# Reading a nanobody interface with F13C5.5

An arginine sits in a loop of F13C5.5, an uncharacterized protein from Caenorhabditis elegans, offering both a positive charge and a flat surface to lean against. What should a nanobody place around it, and around its neighbours? Every structure and binding outcome here is computed, with no laboratory measurement behind it.

Target sequence: EICPMDKHAICNTGHLSCTCSVSQEDEAPVPEISCNALIARDLETGNFPVVSVEFDLNNSAEALEEFPEDAFRDKISSSLRVDEEDVIVLRTSCVGTDDTLTIQFVILKKDTNSSALPFAIEDLIDAESIATRMKAMGHLSQIANLDVDTIEYTEELVDLEFEPSNLE

Starting nanobody: QVQLQESGGGLVQPGGSLRLSCAASGFTFSWYYMSWVRQAPGKGLEVVSDISSNGGHTDYADSVKGRFTISRDNAKNTLYLQMNSLKPEDTAVYYCAKHGYDSDKNFDSRGPGTQVTVSS

Predicted starting complex, target first:
Amino acid sequence: EICPMDKHAICNTGHLSCTCSVSQEDEAPVPEISCNALIARDLETGNFPVVSVEFDLNNSAEALEEFPEDAFRDKISSSLRVDEEDVIVLRTSCVGTDDTLTIQFVILKKDTNSSALPFAIEDLIDAESIATRMKAMGHLSQIANLDVDTIEYTEELVDLEFEPSNLE
Amino acid sequence: QVQLQESGGGLVQPGGSLRLSCAASGFTFSWYYMSWVRQAPGKGLEVVSDISSNGGHTDYADSVKGRFTISRDNAKNTLYLQMNSLKPEDTAVYYCAKHGYDSDKNFDSRGPGTQVTVSS
């Protein structure tokens, strides 16, 4: 699943590099989610921190039909020396005019007290720290055979219409 | 508090074998990626091998691939390194290291190390 968590998203109309399948009716169904978590928001700002990796698809030798999430999670987990199961891909999104694929993820701490969704911010490894460490690594110019353009942390608004219980 | 204690080092002839052990305590051993790192005389630290928390994923430096095997026993809180076909270039202090989440460090803890000397 590579569709964004937005309830009405079409990832890449007219571009093959990042394609999602969602209903195009006025009341589109909730898209399938490749991650099983909503991130607890900062109560003061309404945001939650995630790591964002942007891929430049213009130099891809082959068209990308689906994001290779397993290979992504494998590379992230081995590079940062964390368990693959703790790397949670929250969102994939694409901008058709720019041929840019954006992957947003978080990493859970093992020593958290959280046992249920949505995860509290304190249950996550600090996204700025993850992004800083990834940028310092020289071998992350390519992940899952895709050229990495940028790695940064960003704060995202939680979709308030998207209930955690529907992700299981 | 985290405690890591290496053992099993010693003097061995080229082509020989050693098995290093690392006893771990003061943390939930089965939650963390573990590594063996080494420091040869006059050199910096080199990551020799990594192992995931459940043992399902391992990685090795090119210089030891095919000769060294990392393993762990989570029931005994022990990390192992089987070193076969040892070369003089493997001479180093070997450290057991626990990974953490701090972005400023490769490791959050390591033991005092055990000396391995490969010499004829």

Numbering runs sequentially along each chain and follows no antibody scheme. The arginine is the target's Arg81, and all three of the binder's recognition loops meet it: CDR1 through Tyr33, CDR2 through Asp50 and CDR3 through His99. Each design makes one binder mutation in the reference, the best design so far, which is initially the starting nanobody.

## CDR3 and CDR2 at the target surface

Binder Asp104, in CDR3, has no lasting contact with the target. Does the D104N design retain less affinity than the reference?

Prediction: No, it retains about the same. Asn104 finds no steady partner either, and although some contacts change elsewhere, the charge at this position seems to matter little. The reference stays.

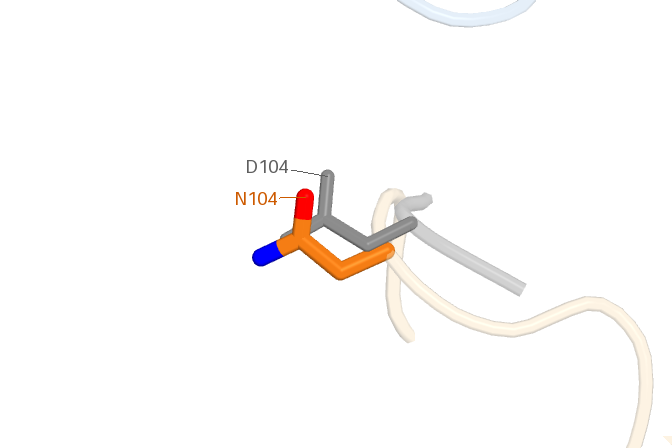
D104N, with the old side chain gray and the new one orange; target residues, blue in close-ups, are too distant to be drawn here. The close-ups each come from a single predicted structure, whose polar contacts are dashed; only those that persist from model to model count as bonds in the text.

Binder Ser53, in CDR2, hydrogen-bonds to the target's Asp83 through both backbone and side chain. True or false: the S53R design binds less tightly than the reference?

Prediction: True, it binds far less tightly, and Ser53 stays. An arginine near an aspartate sounds attractive, but this binder cannot be placed reliably on the target. The long side chain may not fit, though there are no trustworthy contacts to confirm that.

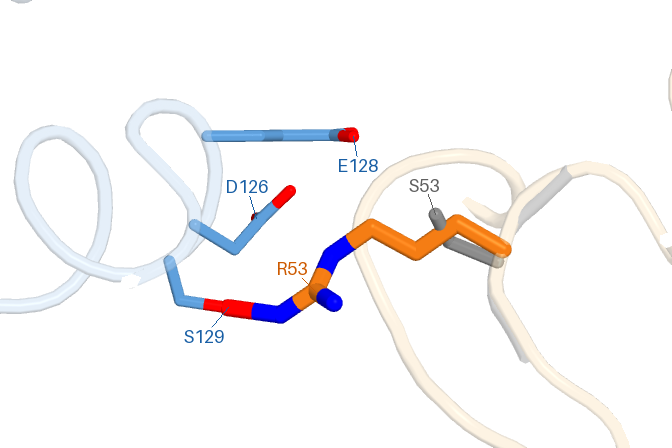
S53R, with the old binder laid onto the new pose and target Asp126, Glu128 and Ser129 drawn.

D104V puts a small, branched hydrocarbon in place of the binder's unengaged Asp104. Is it true that this design and the reference bind about equally?

Prediction: No, the design binds worse and is set aside. Val104 touches target Thr132, while binder Tyr101 gives up target Lys109 and the Lys110 backbone for Leu80. Binder Ser53 also loses its backbone bond to target Asp83. The rearrangement probably costs more than it returns.

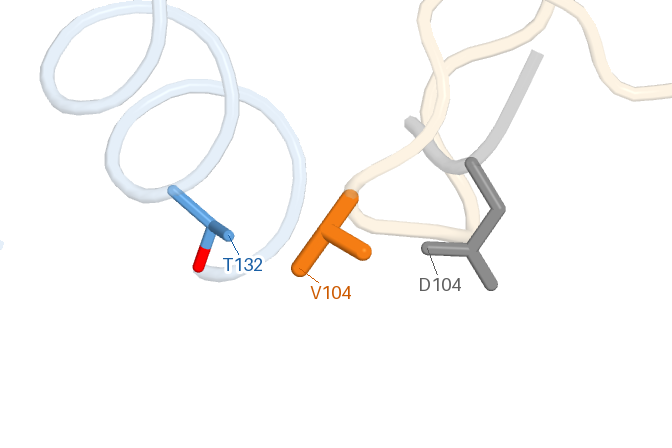
D104V beside target Thr132.

D104L replaces that same partnerless aspartate with a longer hydrocarbon. Does it weaken or strengthen binding?

Prediction: It strengthens binding, and D104L enters the reference. The pose shifts, and Leu104 settles against target Ile125 and Ile130 while its backbone hydrogen-bonds to Arg133. Binder Tyr101 gains bonds to target Asp86 and the Asp83 backbone. Since neither asparagine nor valine helps, the likely advantage is leucine's shape and reach toward the isoleucines.

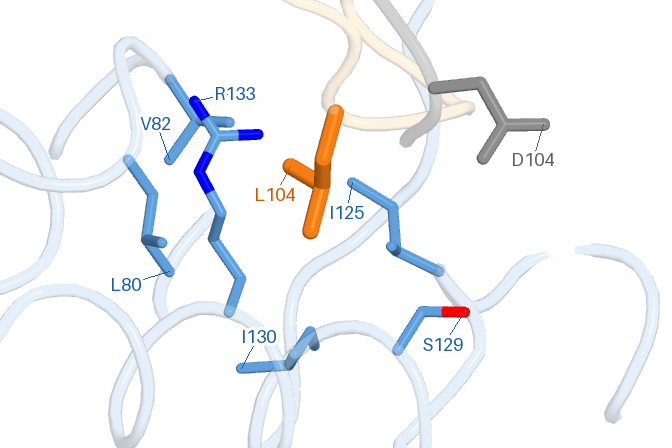
D104L near target Ile125, Ile130 and Arg133, with the old binder laid onto the new pose.

## Around the target's Arg81

Binder Asp50 forms a salt bridge with target Arg81. How would you characterise the outcome of D50Y?

Prediction: Binding is essentially unchanged, so Asp50 stays. Tyr50 rests against the arginine, while binder His99 loses touch with it. Contact with an aromatic ring may roughly repay the lost charge pairing.

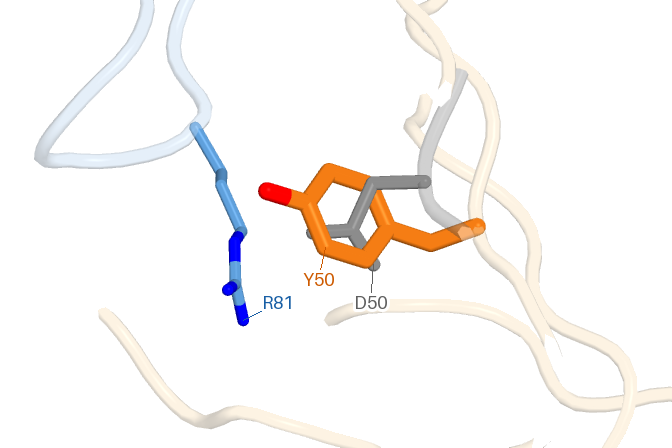
D50Y beside target Arg81.

Binder Tyr33 lies against target Arg81 and Val82. Does the Y33M design retain less affinity than the reference?

Prediction: Yes, it retains less and is dropped. Met33 keeps Arg81 but loses Val82, the pose moves, and binder Ser53 no longer bonds to target Asp83. A flexible chain probably supports this loop less well than a flat ring.

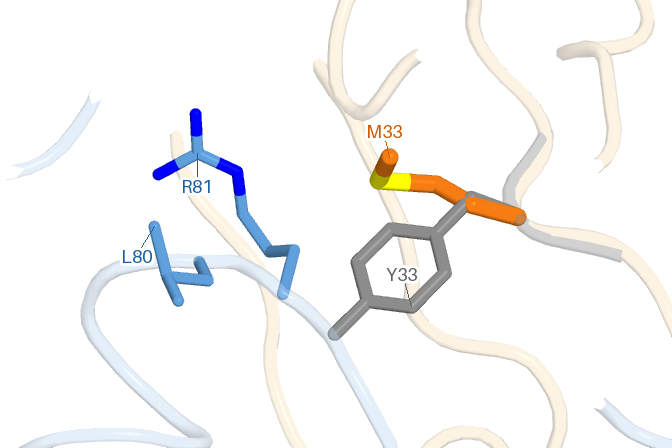
Y33M near target Leu80 and Arg81, with the old binder laid onto the new pose.

Y33W enlarges the ring that meets target Arg81 and Val82. True or false: this design binds less tightly than the reference?

Prediction: False; it binds more tightly, making Y33W/D104L the reference. Trp33 contacts target Ser78 and Arg81. Like methionine, it lets go of Val82, so that contact cannot by itself explain the ranking. A broad aromatic face against the arginine is the more plausible reason.

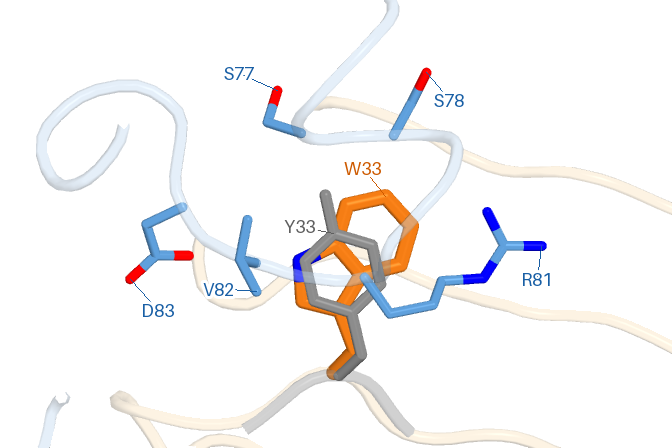
Y33W among target Ser77, Ser78, Arg81, Val82 and Asp83.

## The helix at Ile130 and the loop from Arg81 to Asp83

Binder Leu104 touches target Ile125 and Ile130, with a backbone bond to Arg133. Is it true that the L104Y design and the reference bind about equally?

Prediction: No, the design binds worse, and leucine stays. Tyr104 lies against target Thr132 and Arg133, abandoning the isoleucines and the backbone bond. Valine also ends up at Thr132, which suggests that neither shape suits the patch leucine occupies.

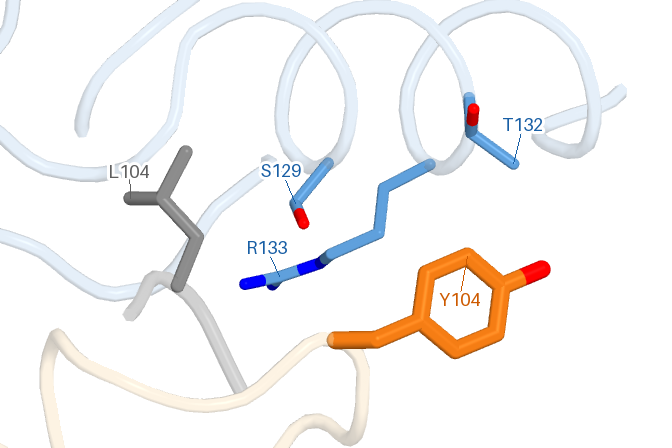
L104Y near target Ser129, Thr132 and Arg133, with the old binder laid onto the new pose.

Binder His99, in CDR3, leans on target Arg81. Does H99F weaken or strengthen binding?

Prediction: Neither; binding holds steady and the reference stands. Phe99 still meets the arginine. Binder Trp33 gains contact with target Val82, but binder Tyr101 loses its bonds to target Asp83 and Asp86, so gains and losses may cancel.

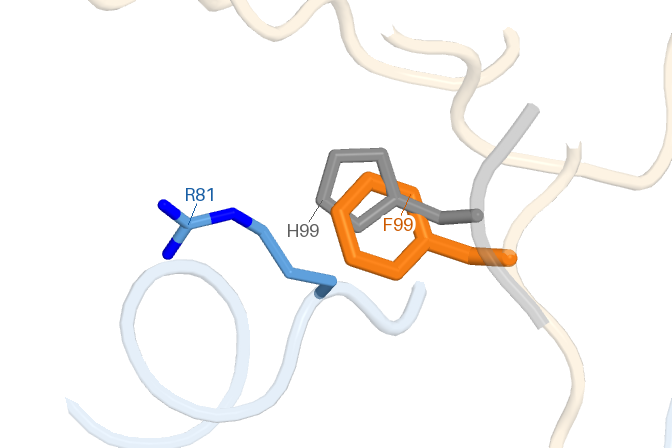
H99F beside target Arg81.

In the current reference, binder Ser53 keeps its side-chain hydrogen bond to target Asp83. How would you characterise the outcome of S53H?

Prediction: Binding is about the same, and serine is kept. His53 touches Asp83 without that hydrogen bond. The bond therefore appears replaceable, and the position seems to accept a compact ring more readily than a long, charged arginine.

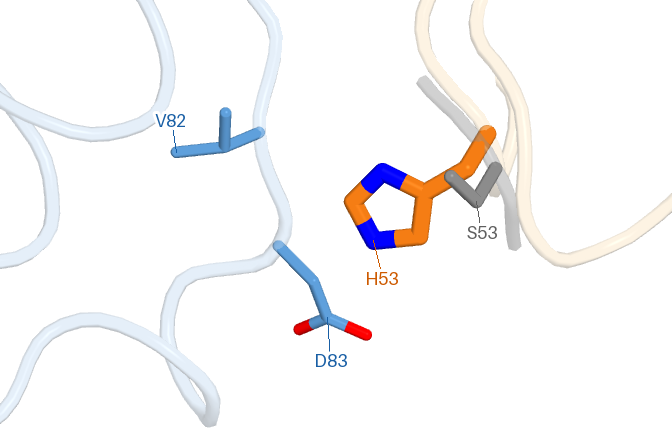
S53H beside target Val82 and Asp83.

H99Y exchanges the binder's histidine against target Arg81 for a tyrosine. Does this design retain less affinity than the reference?

Prediction: No, it holds far more, and the reference becomes Y33W/H99Y/D104L. Tyr99 stays against Arg81. Elsewhere, binder Trp33 now touches target Val82 and hydrogen-bonds to its backbone, and binder Leu104 reaches target Leu80. The comparison with phenylalanine points to the hydroxyl, perhaps because it helps seat neighbouring residues. Tyr99 shows no hydrogen bond to the target, however, so the contacts only partly explain so large a gain.

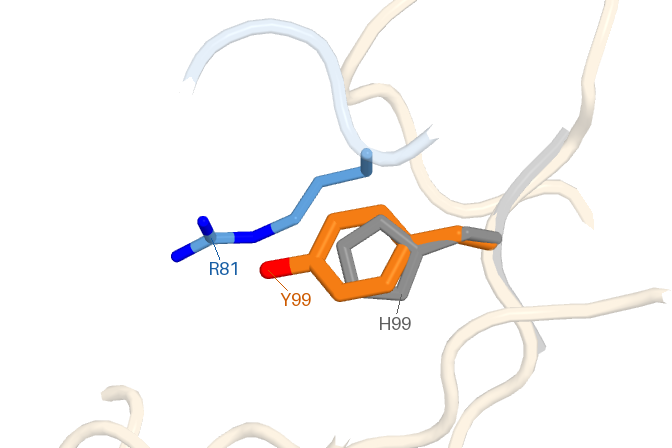
H99Y beside target Arg81.

## Along CDR3

Binder Lys105 touches target Leu80, Arg81 and Met137 and bonds backbone to backbone with Leu80, its positive charge close to the arginine's. True or false: the K105V design binds less tightly than the reference?

Prediction: False; binding is roughly equal, and lysine remains. Val105 touches the same residues without the charge or the backbone bond, while binder Leu104 loses target Leu80 and Ser129. Relief from repulsion may offset those losses.

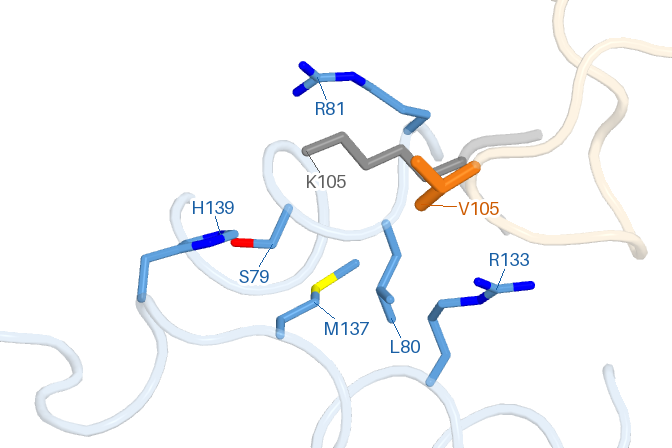
K105V among target Leu80, Arg81, Met137 and their neighbours.

Binder Tyr101 contacts target Val82, Lys110 and Ile125, and hydrogen-bonds to Asp86 and the Asp83 backbone. Is it true that the Y101W design and the reference bind about equally?

Prediction: No, the design binds worse, so tyrosine stays. In a shifted pose, Trp101 loses those bonds and spreads across target Leu80, Val82, Ile125, Ser129, Ile130 and Arg133. Binder Leu104 loses target Leu80 and Ile125. The larger ring seems to give up polar anchoring while competing for the leucine's place.

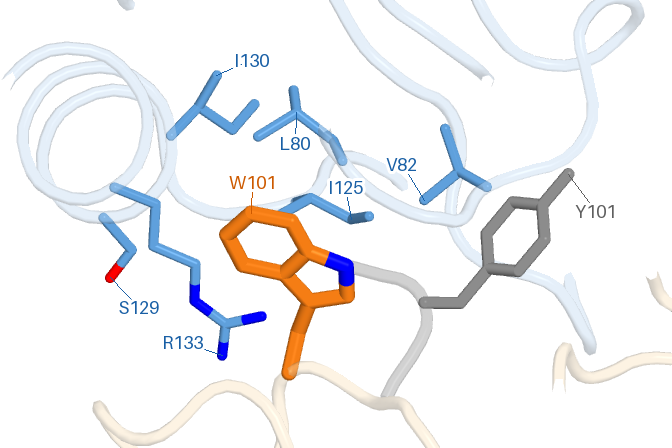
Y101W near target Leu80, Val82, Ile125 and Ile130, with the old binder laid onto the new pose.

Binder Asp102 rests against target Lys109. Does D102Y weaken or strengthen binding?

Prediction: It weakens binding greatly and is not carried forward. Tyr102 lies against target Leu80, Val82, Ile125, Ser129, Ile130 and Arg133 and forms new hydrogen bonds. Yet binder Trp33 loses its hold on target Val82, and binder Asp50 no longer presses against target Arg81. The tyrosine probably intrudes on the surface that binder Tyr101 and Leu104 use, gathering contacts at the expense of the wider interface.

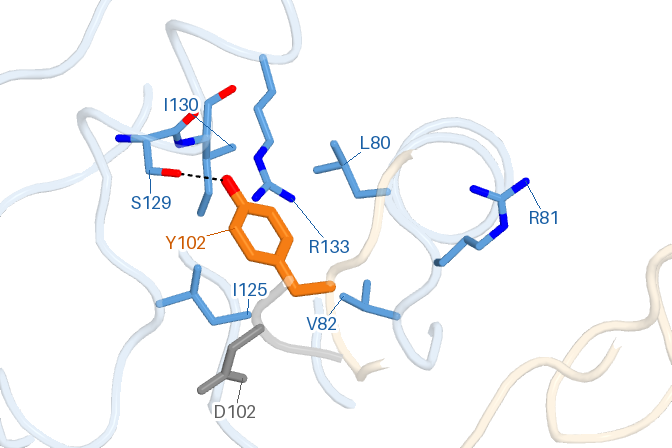
D102Y near target Leu80, Arg81, Ser129, Ile130 and Arg133, with the old binder laid onto the new pose.

## The interface as a whole

The best design overall is Y33W/H99Y/D104L, predicted to bind far better than the start through a confidently modelled interface.

Final sequence: QVQLQESGGGLVQPGGSLRLSCAASGFTFSWYWMSWVRQAPGKGLEVVSDISSNGGHTDYADSVKGRFTISRDNAKNTLYLQMNSLKPEDTAVYYCAKYGYDSLKNFDSRGPGTQVTVSS

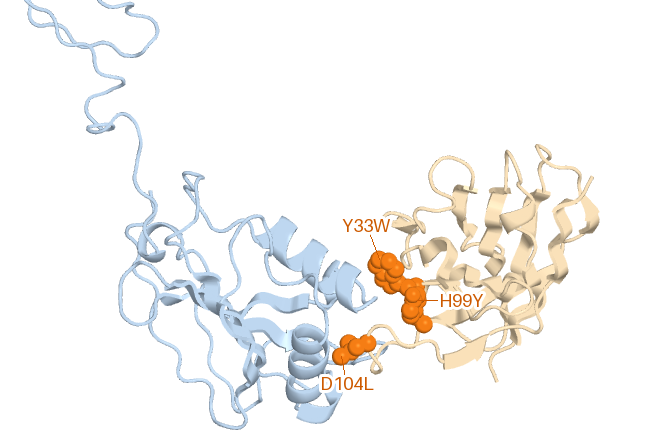
The final complex, with the target pale blue, the binder pale orange and the side chains of Y33W/H99Y/D104L as orange spheres.

So what does this target want? Around its Arg81, the predictions favor aromatic binder residues, specifically tryptophan at 33 and tyrosine at 99. Binder Asp50 and Asp59 add salt bridges to that arginine, although tyrosine is tolerated at 50. For the target's nonpolar patch of Leu80, Ile125 and Ile130, they favor leucine at binder position 104, with Tyr101 alongside bonding to target Asp86 and the Asp83 backbone. Binder position 53 accepts serine or histidine, and 105 accepts lysine or valine.

The predictions disfavor a binder with methionine at 33, arginine at 53, or valine or tyrosine at 104. They also weigh against tryptophan at 101 and tyrosine at 102, bulky rings that appear to crowd a patch the leucine already covers.